The binder covers a patch where two helices and their neighbouring loops meet on the CRISPR-associated protein Cas2 from Rhizobiaceae. Aromatic and small nonpolar side chains lie here among charged and polar ones.

Target sequence: MPPFILTFELVKKESAPLYRPLFRDLMRHGAHKYQLSCWLVNVANTAAEVHDYYQRFLLENDRLMVSELTHNHKHERYHKDTDSWIEANPPFR

The binder is an antibody Fv, starting from: VH: QVQLQQPGAELVKPGASVKLSCKASGYTFTSSAMHWVKQRPGRGLEWIGRIYPEEGIIAYNEKFKSKATLTVDKPSSTAYMALSSLTSADSAVYYCARDQRGKDVNFDYWGQGTTLTVSS VL: QAVVTQESALTTSPGETVTLTCRSSTGAVADGYYANWVQEKPDHLFTGLIGGNNKRIPGVPARFSGSLIGDKAALTITGGQTEDEAIYFCALVGLQHTVFGGGTKLTVL

Here is the predicted structure of the unmutated complex.
Amino acid sequence: MPPFILTFELVKKESAPLYRPLFRDLMRHGAHKYQLSCWLVNVANTAAEVHDYYQRFLLENDRLMVSELTHNHKHERYHKDTDSWIEANPPFR
Amino acid sequence: QVQLQQPGAELVKPGASVKLSCKASGYTFTSSAMHWVKQRPGRGLEWIGRIYPEEGIIAYNEKFKSKATLTVDKPSSTAYMALSSLTSADSAVYYCARDQRGKDVNFDYWGQGTTLTVSS
Amino acid sequence: QAVVTQESALTTSPGETVTLTCRSSTGAVADGYYANWVQEKPDHLFTGLIGGNNKRIPGVPARFSGSLIGDKAALTITGGQTEDEAIYFCALVGLQHTVFGGGTKLTVL
């Protein structure tokens, strides 16, 4: 099951009620917020499917990019819960 | 013309394993996904899982994760489902169904089903 | 783990419009699912009708339409015909999981 990086730019504040379904769904899939507007999610899909699925929760002018996290990545070690999440949800390739 | 060919019946003994086949024709096998579905009388349909033949990505219903194993053989355009440790609860009709992998089109073509009988 | 509920049976007449519904135990269908509709005829003959909530699969008669109504998915048969007597399943497709409803037996008298 490949992990994915989701990054978005929302035209309204994240606290706006219209985004509640987005964050509820990310939490339901065990996604991990590792930076502002940056999440990791581990699901049995392609990046295109993950993008098209989460786009349903967004406004027309919101931006979303989805990319597969591969073994060829690097992050800062002081994000301990991020390291634990990636260890539990390792790259598919 | 899209066709999904499944054997009509399989008879196996409890505790054994079986590998059910679904031979696809009339489309590019690797551009679509294949789903597997269980039907028992009075129990409706249960989704077992889905495989993407090109990427090898598999999703399972948690209920079937220790029962079913999905594989493909790309050269023969054939999807397989192996069922292990068979019991009478596994007696059912099993279907393969195509998913064209757009946001809009799932389950457009179905095989005619394999009737699995688990009997002493 | 979602439970998908459909009417167990409905009766209609030729030429009438009938609507079948599909509900998720976890909330609105739009909150995480795409609805799909499948027809079962004797003898285990399954054909797809609707995908992605409202997209008719090529070759499906125009009298079949899909929609979301409130929290439910709906299949509407406008001007039903005797050959539409069948069992209709909805499937709610999430990101990595699919759940089938129990099916609606449609009788056309």

All structures and outcomes here are computed predictions, and none is an experimental measurement. Binder residues carry HC (heavy chain) or LC (light chain), and unprefixed residues belong to the target. Numbering runs sequentially along each chain. Each design is made from, and compared with, the best one so far, called the parent.

Design 1 combines LC Y33H and LC L95Y. In CDR-L1, the backbone of LC Y33 hydrogen-bonds to R56. In CDR-L3, LC L95 nestles among H29, V43, N45, Y53 and Y54, with a backbone hydrogen bond to N45. The predicted consequence for complex formation is a large loss. No reliable bound arrangement emerges. Tyrosine may be too bulky for the leucine's niche, though either mutation could be responsible.

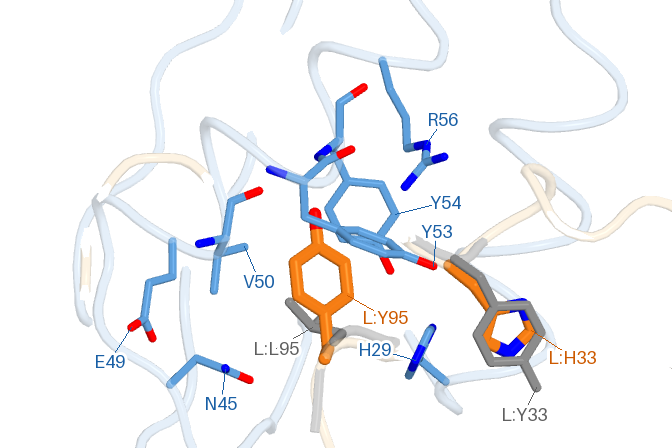
LC L95Y and LC Y33H on the parent's pose near H29, Y53, Y54 and R56, with old side chains gray, new ones orange and target residues blue. Only one of the repeated predictions is pictured each time, with dashes for its possible hydrogen bonds; the discussion ignores those that don't recur across predictions.

Design 2 carries HC R50N and HC R101H. HC R50, in CDR-H2, hydrogen-bonds to the A44 backbone, while HC R101, in CDR-H3, grazes T46 and E49. This binder is predicted to engage the target far less tightly than the parent. Its placement is uncertain, but asparagine plausibly lacks the reach of arginine.

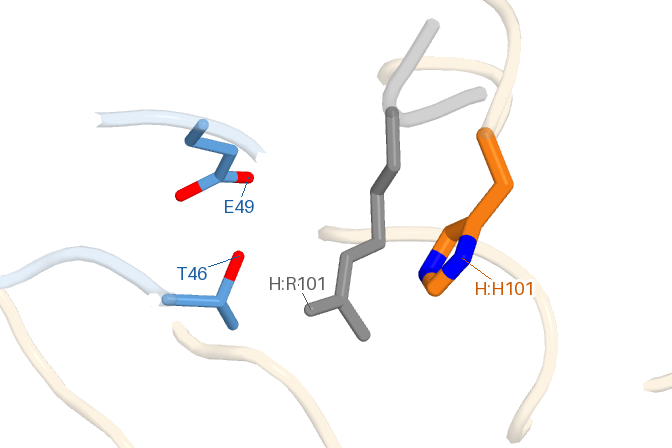
HC R101H on the parent's pose, beside T46 and E49.

Design 3 pairs HC Y52G with LC L95I. HC Y52, in CDR-H2, lies against N45, T46 and E49 and hydrogen-bonds to E49, while LC L95 occupies its niche. Computed against the parent, the outcome is strongly negative for binding. The model settles on no clear complex. Glycine removes the side chain serving E49, and isoleucine's earlier branch may fit the niche poorly.

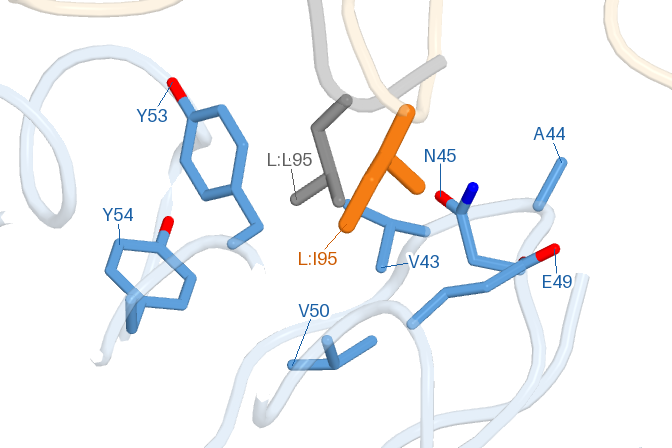
LC L95I on the parent's pose, among V43, N45, Y53 and Y54.

Design 4 makes HC Y52F and HC E55M, altering the hydrogen-bond partner of E49 and a CDR-H2 glutamate resting on T46. Benchmarked against the parent, it ranks far lower for predicted binding. New contacts cannot be assigned reliably. The missing tyrosine hydroxyl is a reasonable suspect, although the methionine may contribute.

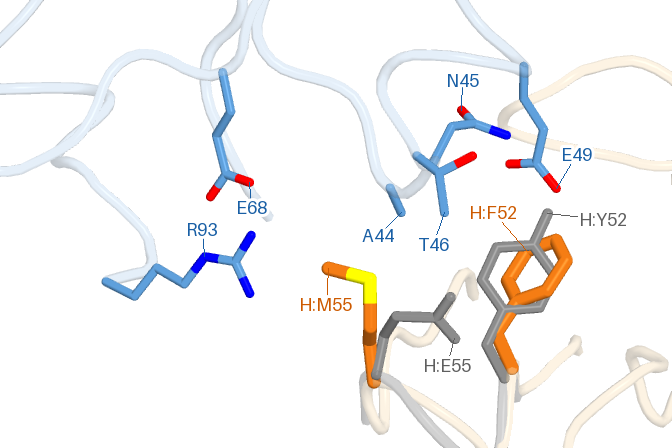
HC Y52F and HC E55M on the parent's pose, near N45, T46, E49 and R93.

Design 5 introduces HC G56A and HC I57E in CDR-H2. The glycine brushes F92, and the isoleucine covers A44, N45 and F92. The modelled effect on complex formation is a large loss. The binder finds no dependable position, perhaps because a carboxylate is costly to bury against alanine and phenylalanine.

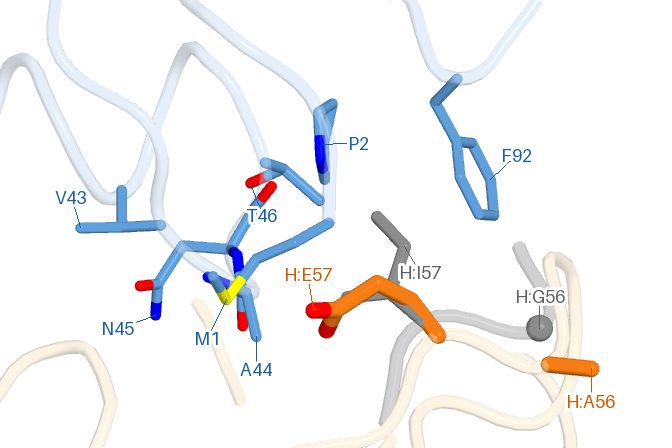
HC I57E and HC G56A on the parent's pose, near P2, A44, N45 and F92.

Design 6 combines HC G102R and LC Y34Q. HC G102, in CDR-H3, has no lasting target contact, and LC Y34, in CDR-L1, leans on R56. This binder is predicted to engage the target more tightly than the parent, and both mutations carry forward. LC Q34 still lies against R56, HC R102 finds no steady partner, and the backbone hydrogen bonds from LC A30 and LC Y33 to R56 disappear. These contacts do not explain the gain.

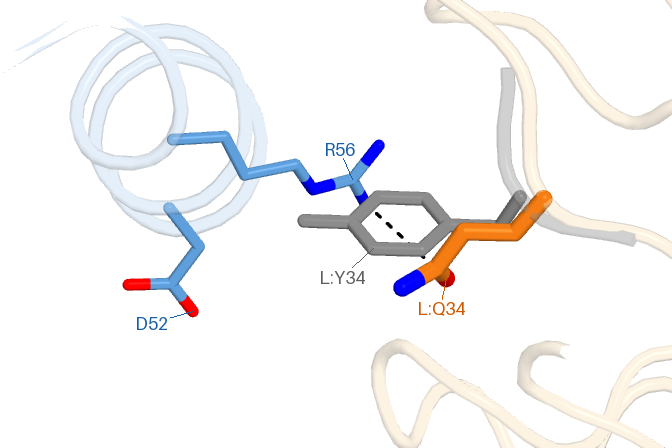
LC Y34Q beside D52 and R56.

Design 7 carries HC Y52N and HC D108L. The tyrosine spans N45, T46 and E49, while the CDR-H3 aspartate makes no persistent contact. Computed against the parent, the outcome is strongly positive for binding, and this becomes the new parent. HC N52 keeps the T46 contact and the E49 hydrogen bond. HC R50 now forms a salt bridge with E49, HC I57 gains contact with T46, and LC L95 gains packing against Y54. A smaller hydrogen-bonding residue may let its neighbours settle closer, though the share due to HC D108L is unknown.

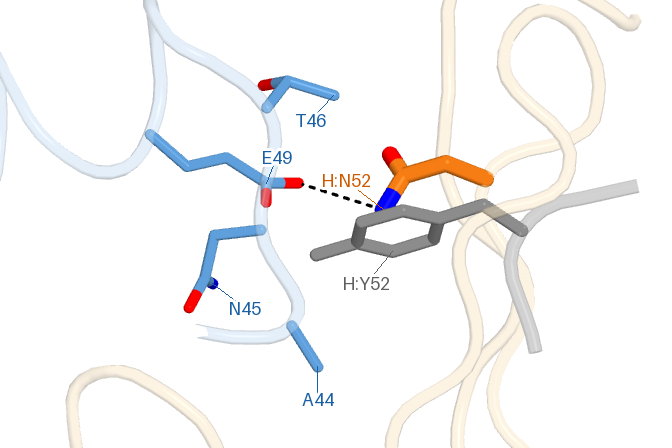
HC Y52N with A44, N45, T46 and E49.

Design 8 makes HC A33V in CDR-H1 and LC G94P in CDR-L3. The alanine has no stable contact, and the glycine skims Y53. Set against the parent, the variant ranks far lower for predicted binding. LC P94 still skims Y53, while HC V33 just reaches E49. HC N52 loses its hydrogen bond to E49, and HC E55 gains a salt bridge with R93. Valine may disturb the polar arrangement around E49, or proline may strain its loop.

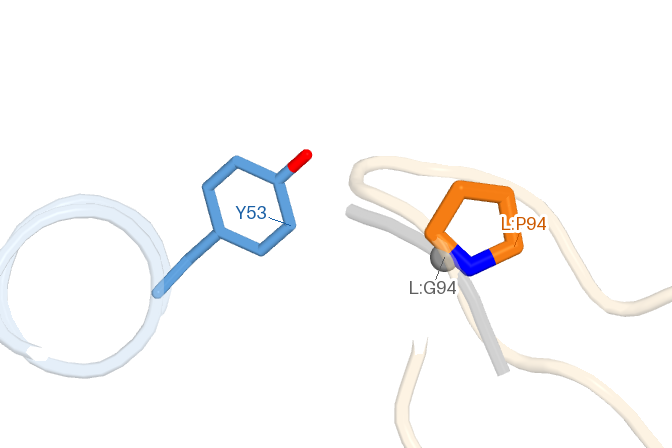
LC G94P next to Y53.

Design 9 pairs HC I57F with LC G94N. In this parent the isoleucine contacts P2, A44, N45, T46 and F92, and the glycine lies at the edge of Y53. The predicted consequence for complex formation is a large loss. Phenylalanine keeps the same partners, asparagine brushes H29 and Y53, and LC D31 gains a salt bridge with R28. The contacts leave the loss unexplained, though both replacements of LC G94 fit a need for glycine's backbone freedom.

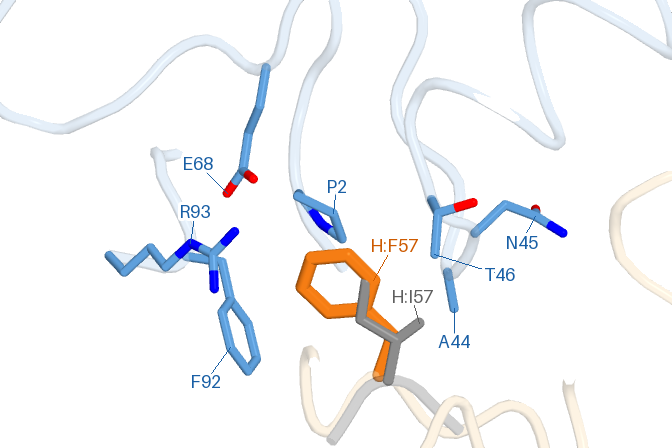
HC I57F among P2, A44, N45, T46 and F92.

Design 10 introduces HC G56S and HC I57V, at the glycine bordering F92 and the isoleucine spanning P2, A44 to T46, and F92. This binder is expected to engage the target about as tightly as the parent, which is retained. Serine still grazes F92, and valine holds P2, A44 and N45 while giving up T46 and F92. A smaller aliphatic residue apparently preserves what matters most here.

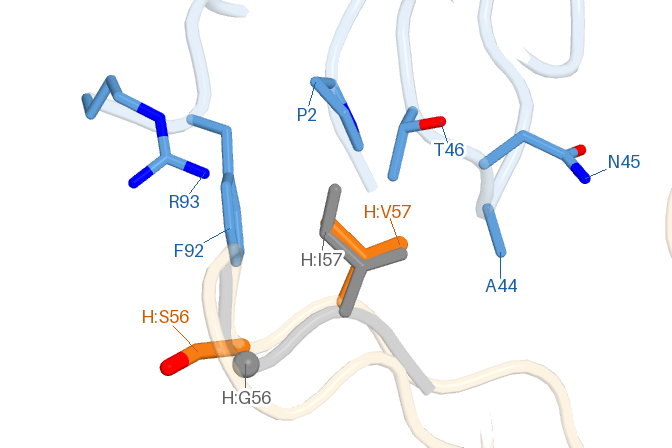
HC I57V and HC G56S near P2, A44, N45, T46 and F92.

Design 11 combines HC G56R and LC Q34P. The glycine lightly meets F92, and in this parent the glutamine both rests on R56 and hydrogen-bonds to it. The computed outcome relative to the parent is strongly negative for binding. HC R56 has no steady contact, LC P34 touches the target's R56 without the hydrogen bond, and LC Y33 gains contact with R28. The lost bond or proline's rigidity could account for this, as could the added arginine.

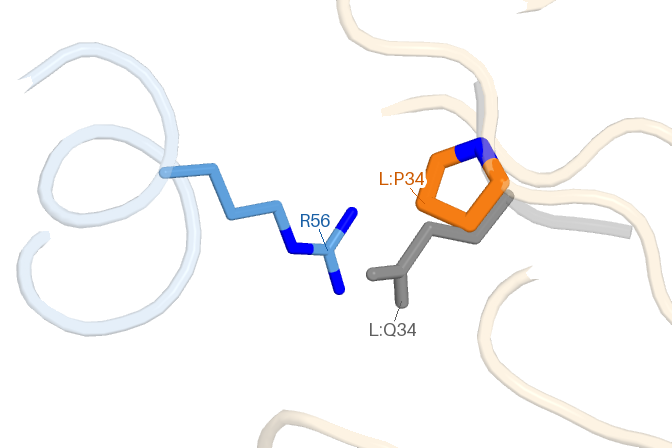
LC Q34P beside the target's R56.

Design 12 carries HC R50M and LC L95V. The arginine forms the salt bridge with E49, and the leucine sits among H29, V43, N45, Y53 and Y54. Benchmarked against the parent, it ranks far lower for modelled binding. No trustworthy complex results. Methionine cannot pair with a charge, and valine probably underfills the niche.

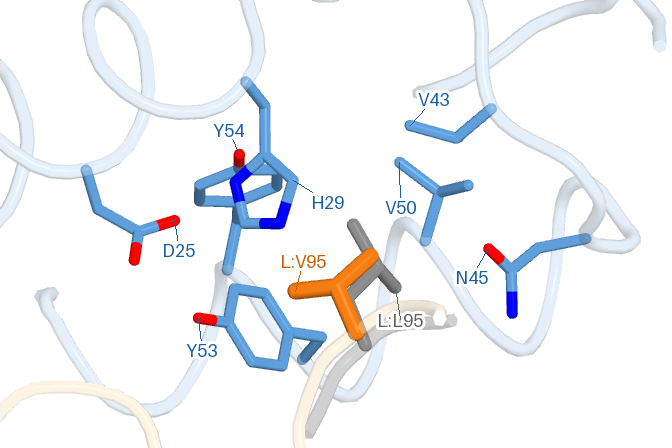
LC L95V on the parent's pose, among H29, V43, Y53 and Y54.

Design 13 makes HC R102V and LC L95Y. The arginine has no regular target partner, whereas the leucine fills the niche beside Y53 and Y54. The predicted effect on complex formation is a large loss. The binding geometry is unresolved. LC L95Y fares badly here and in design 1, with different companions, which strengthens the suspicion that the ring is too large.

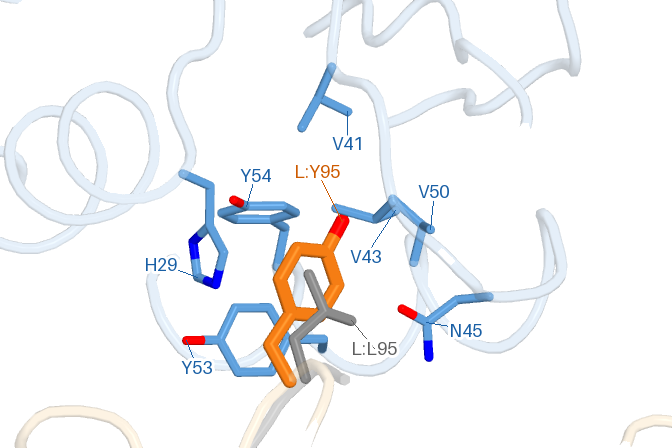
LC L95Y with H29, V43, N45, Y53 and Y54.

Design 14 pairs HC E55D with LC Q34Y. The glutamate rests on T46, and the glutamine hydrogen-bonds to R56. This binder is predicted to engage the target less tightly than the parent. HC D55 trades T46 for a salt bridge with R93. LC Y34 lies against R56 without bonding to it, while the LC Y33 backbone bond to R56 returns. The new interactions seem not to repay those surrendered.

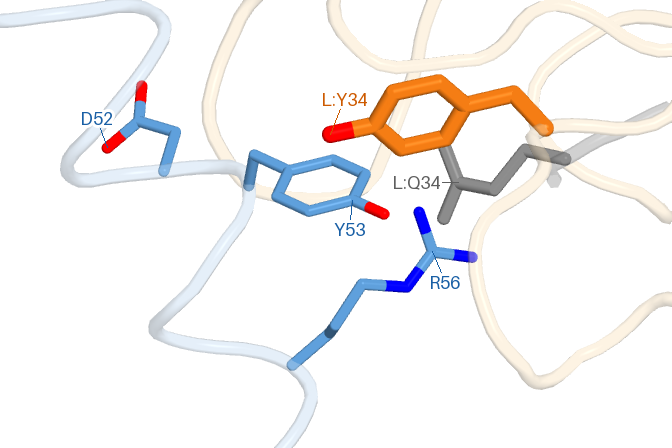
LC Q34Y near D52, Y53 and R56.

Design 15 introduces HC A59Y and LC Q34D. The alanine, in CDR-H2, just reaches A44, and the glutamine lies along R56. Computed against the parent, the outcome is strongly negative for binding. The binder cannot be placed with confidence. Although aspartate complements arginine in charge, it may be too short here, and tyrosine may crowd A44.

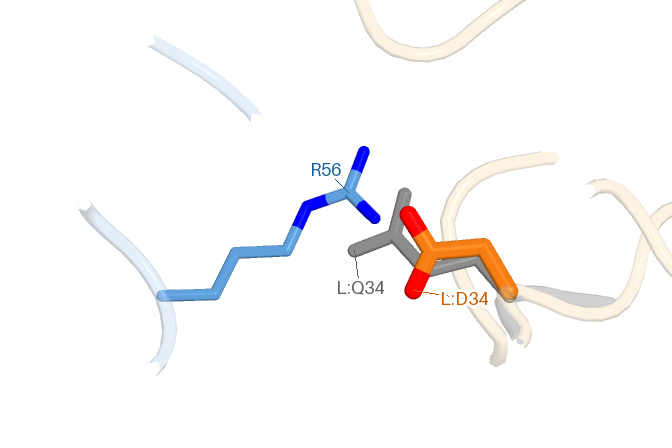
LC Q34D on the parent's pose, beside R56.

Design 16 combines LC G32Q and LC Q34Y in CDR-L1. The glycine's backbone hydrogen-bonds to Y53, and LC Q34 bonds to R56. Compared with the parent, the variant ranks lower for predicted binding. LC Q32 contacts and hydrogen-bonds to R28, LC Y34 leans on R56 and bonds to the D52 backbone, and the backbones of LC A30 and LC Y33 regain R56. However, the Y53 bond and the salt bridge from LC D31 to R24 are gone. The loop appears to exchange useful interactions for less valuable ones.

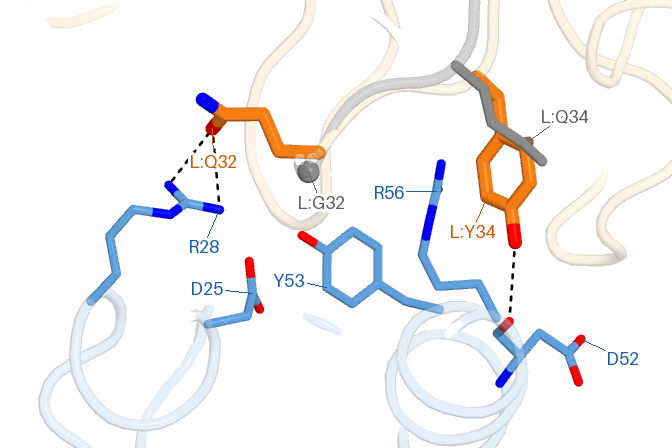
LC G32Q and LC Q34Y near R28, D52, Y53 and R56.

Design 17 carries HC N52Y and HC G56V. The asparagine touches T46 and hydrogen-bonds to E49, while the glycine skims F92. The modelled consequence for complex formation is a loss. Tyrosine contacts both T46 and E49 and keeps the bond, and valine still skims F92, but HC E55 loses T46. This agrees with a preference for a compact residue at HC 52, although the valine's effect cannot be separated.

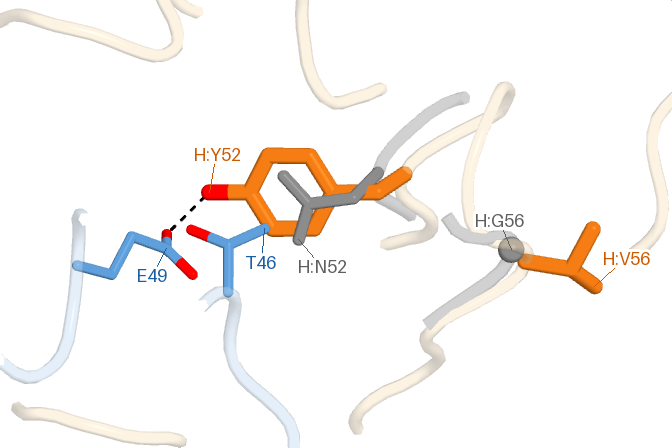
HC N52Y and HC G56V with T46 and E49.

Design 18 makes HC R50F and HC I58V in CDR-H2. The arginine pairs with E49, and the isoleucine has marginal contact with A44. This binder is predicted to engage the target far less tightly than the parent. Phenylalanine only grazes A44, N45 and E49, and valine stays marginal. HC I57 loses F92 and LC L95 loses packing against Y54, while HC R102 gains a salt bridge with D52. Removing the charged partner of E49 is the likeliest cause.

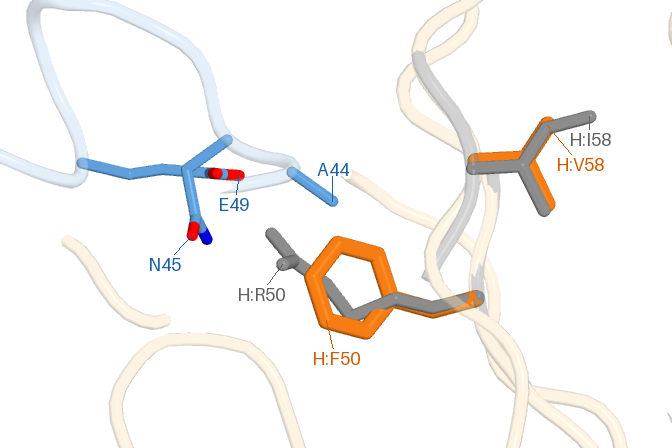
HC R50F and HC I58V near A44, N45 and E49.

The best overall is design 7, which carries HC Y52N, HC G102R, HC D108L and LC Y34Q. It ranks far above the start for predicted binding, and its interface is modelled with confidence.

Final sequence: VH: QVQLQQPGAELVKPGASVKLSCKASGYTFTSSAMHWVKQRPGRGLEWIGRINPEEGIIAYNEKFKSKATLTVDKPSSTAYMALSSLTSADSAVYYCARDQRRKDVNFLYWGQGTTLTVSS VL: QAVVTQESALTTSPGETVTLTCRSSTGAVADGYQANWVQEKPDHLFTGLIGGNNKRIPGVPARFSGSLIGDKAALTITGGQTEDEAIYFCALVGLQHTVFGGGTKLTVL

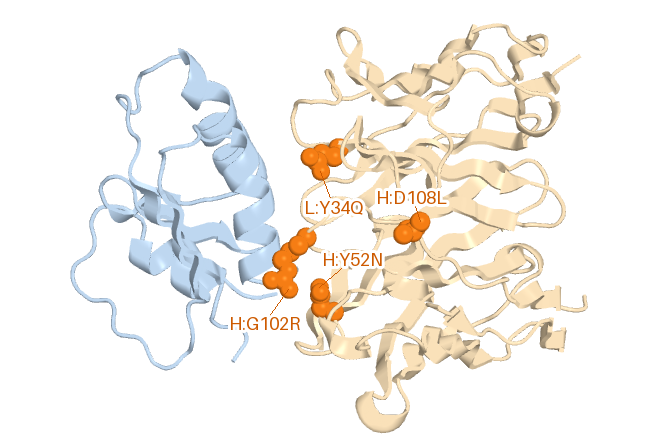
The whole final complex, with the target pale blue, the binder pale orange and side chains that differ from the start as orange spheres.

The predictions favor a binder that combines a polar grip on E49 with aliphatic packing nearby. Because the mutations come in pairs, preferences at single positions remain inferences. Around E49, the favored arrangement is a long, positive arginine at HC 50 and a compact hydrogen-bonding asparagine at HC 52, with HC E55 resting on T46. HC 57 suits isoleucine or valine against P2, A44 and N45. On the light chain, leucine is preferred at LC 95 for the niche formed by H29, V43, N45, Y53 and Y54, and glutamine at LC 34 for R56. LC D31 pairing with R24, the LC G32 backbone bonding to Y53, and LC Q96 meeting V43 and the A44 backbone complete the modelled interface, although LC 31 and LC 96 are never varied.

The predictions disfavor designs that remove the charge at HC 50 or the hydrogen bond at HC 52, put a charged or aromatic residue at HC 57, reshape LC L95, or replace LC G94. Extra salt bridges at the rim, to R28, D52 or R93, do not rescue the designs that gain them, so the computed advantage lies with keeping the central contacts intact.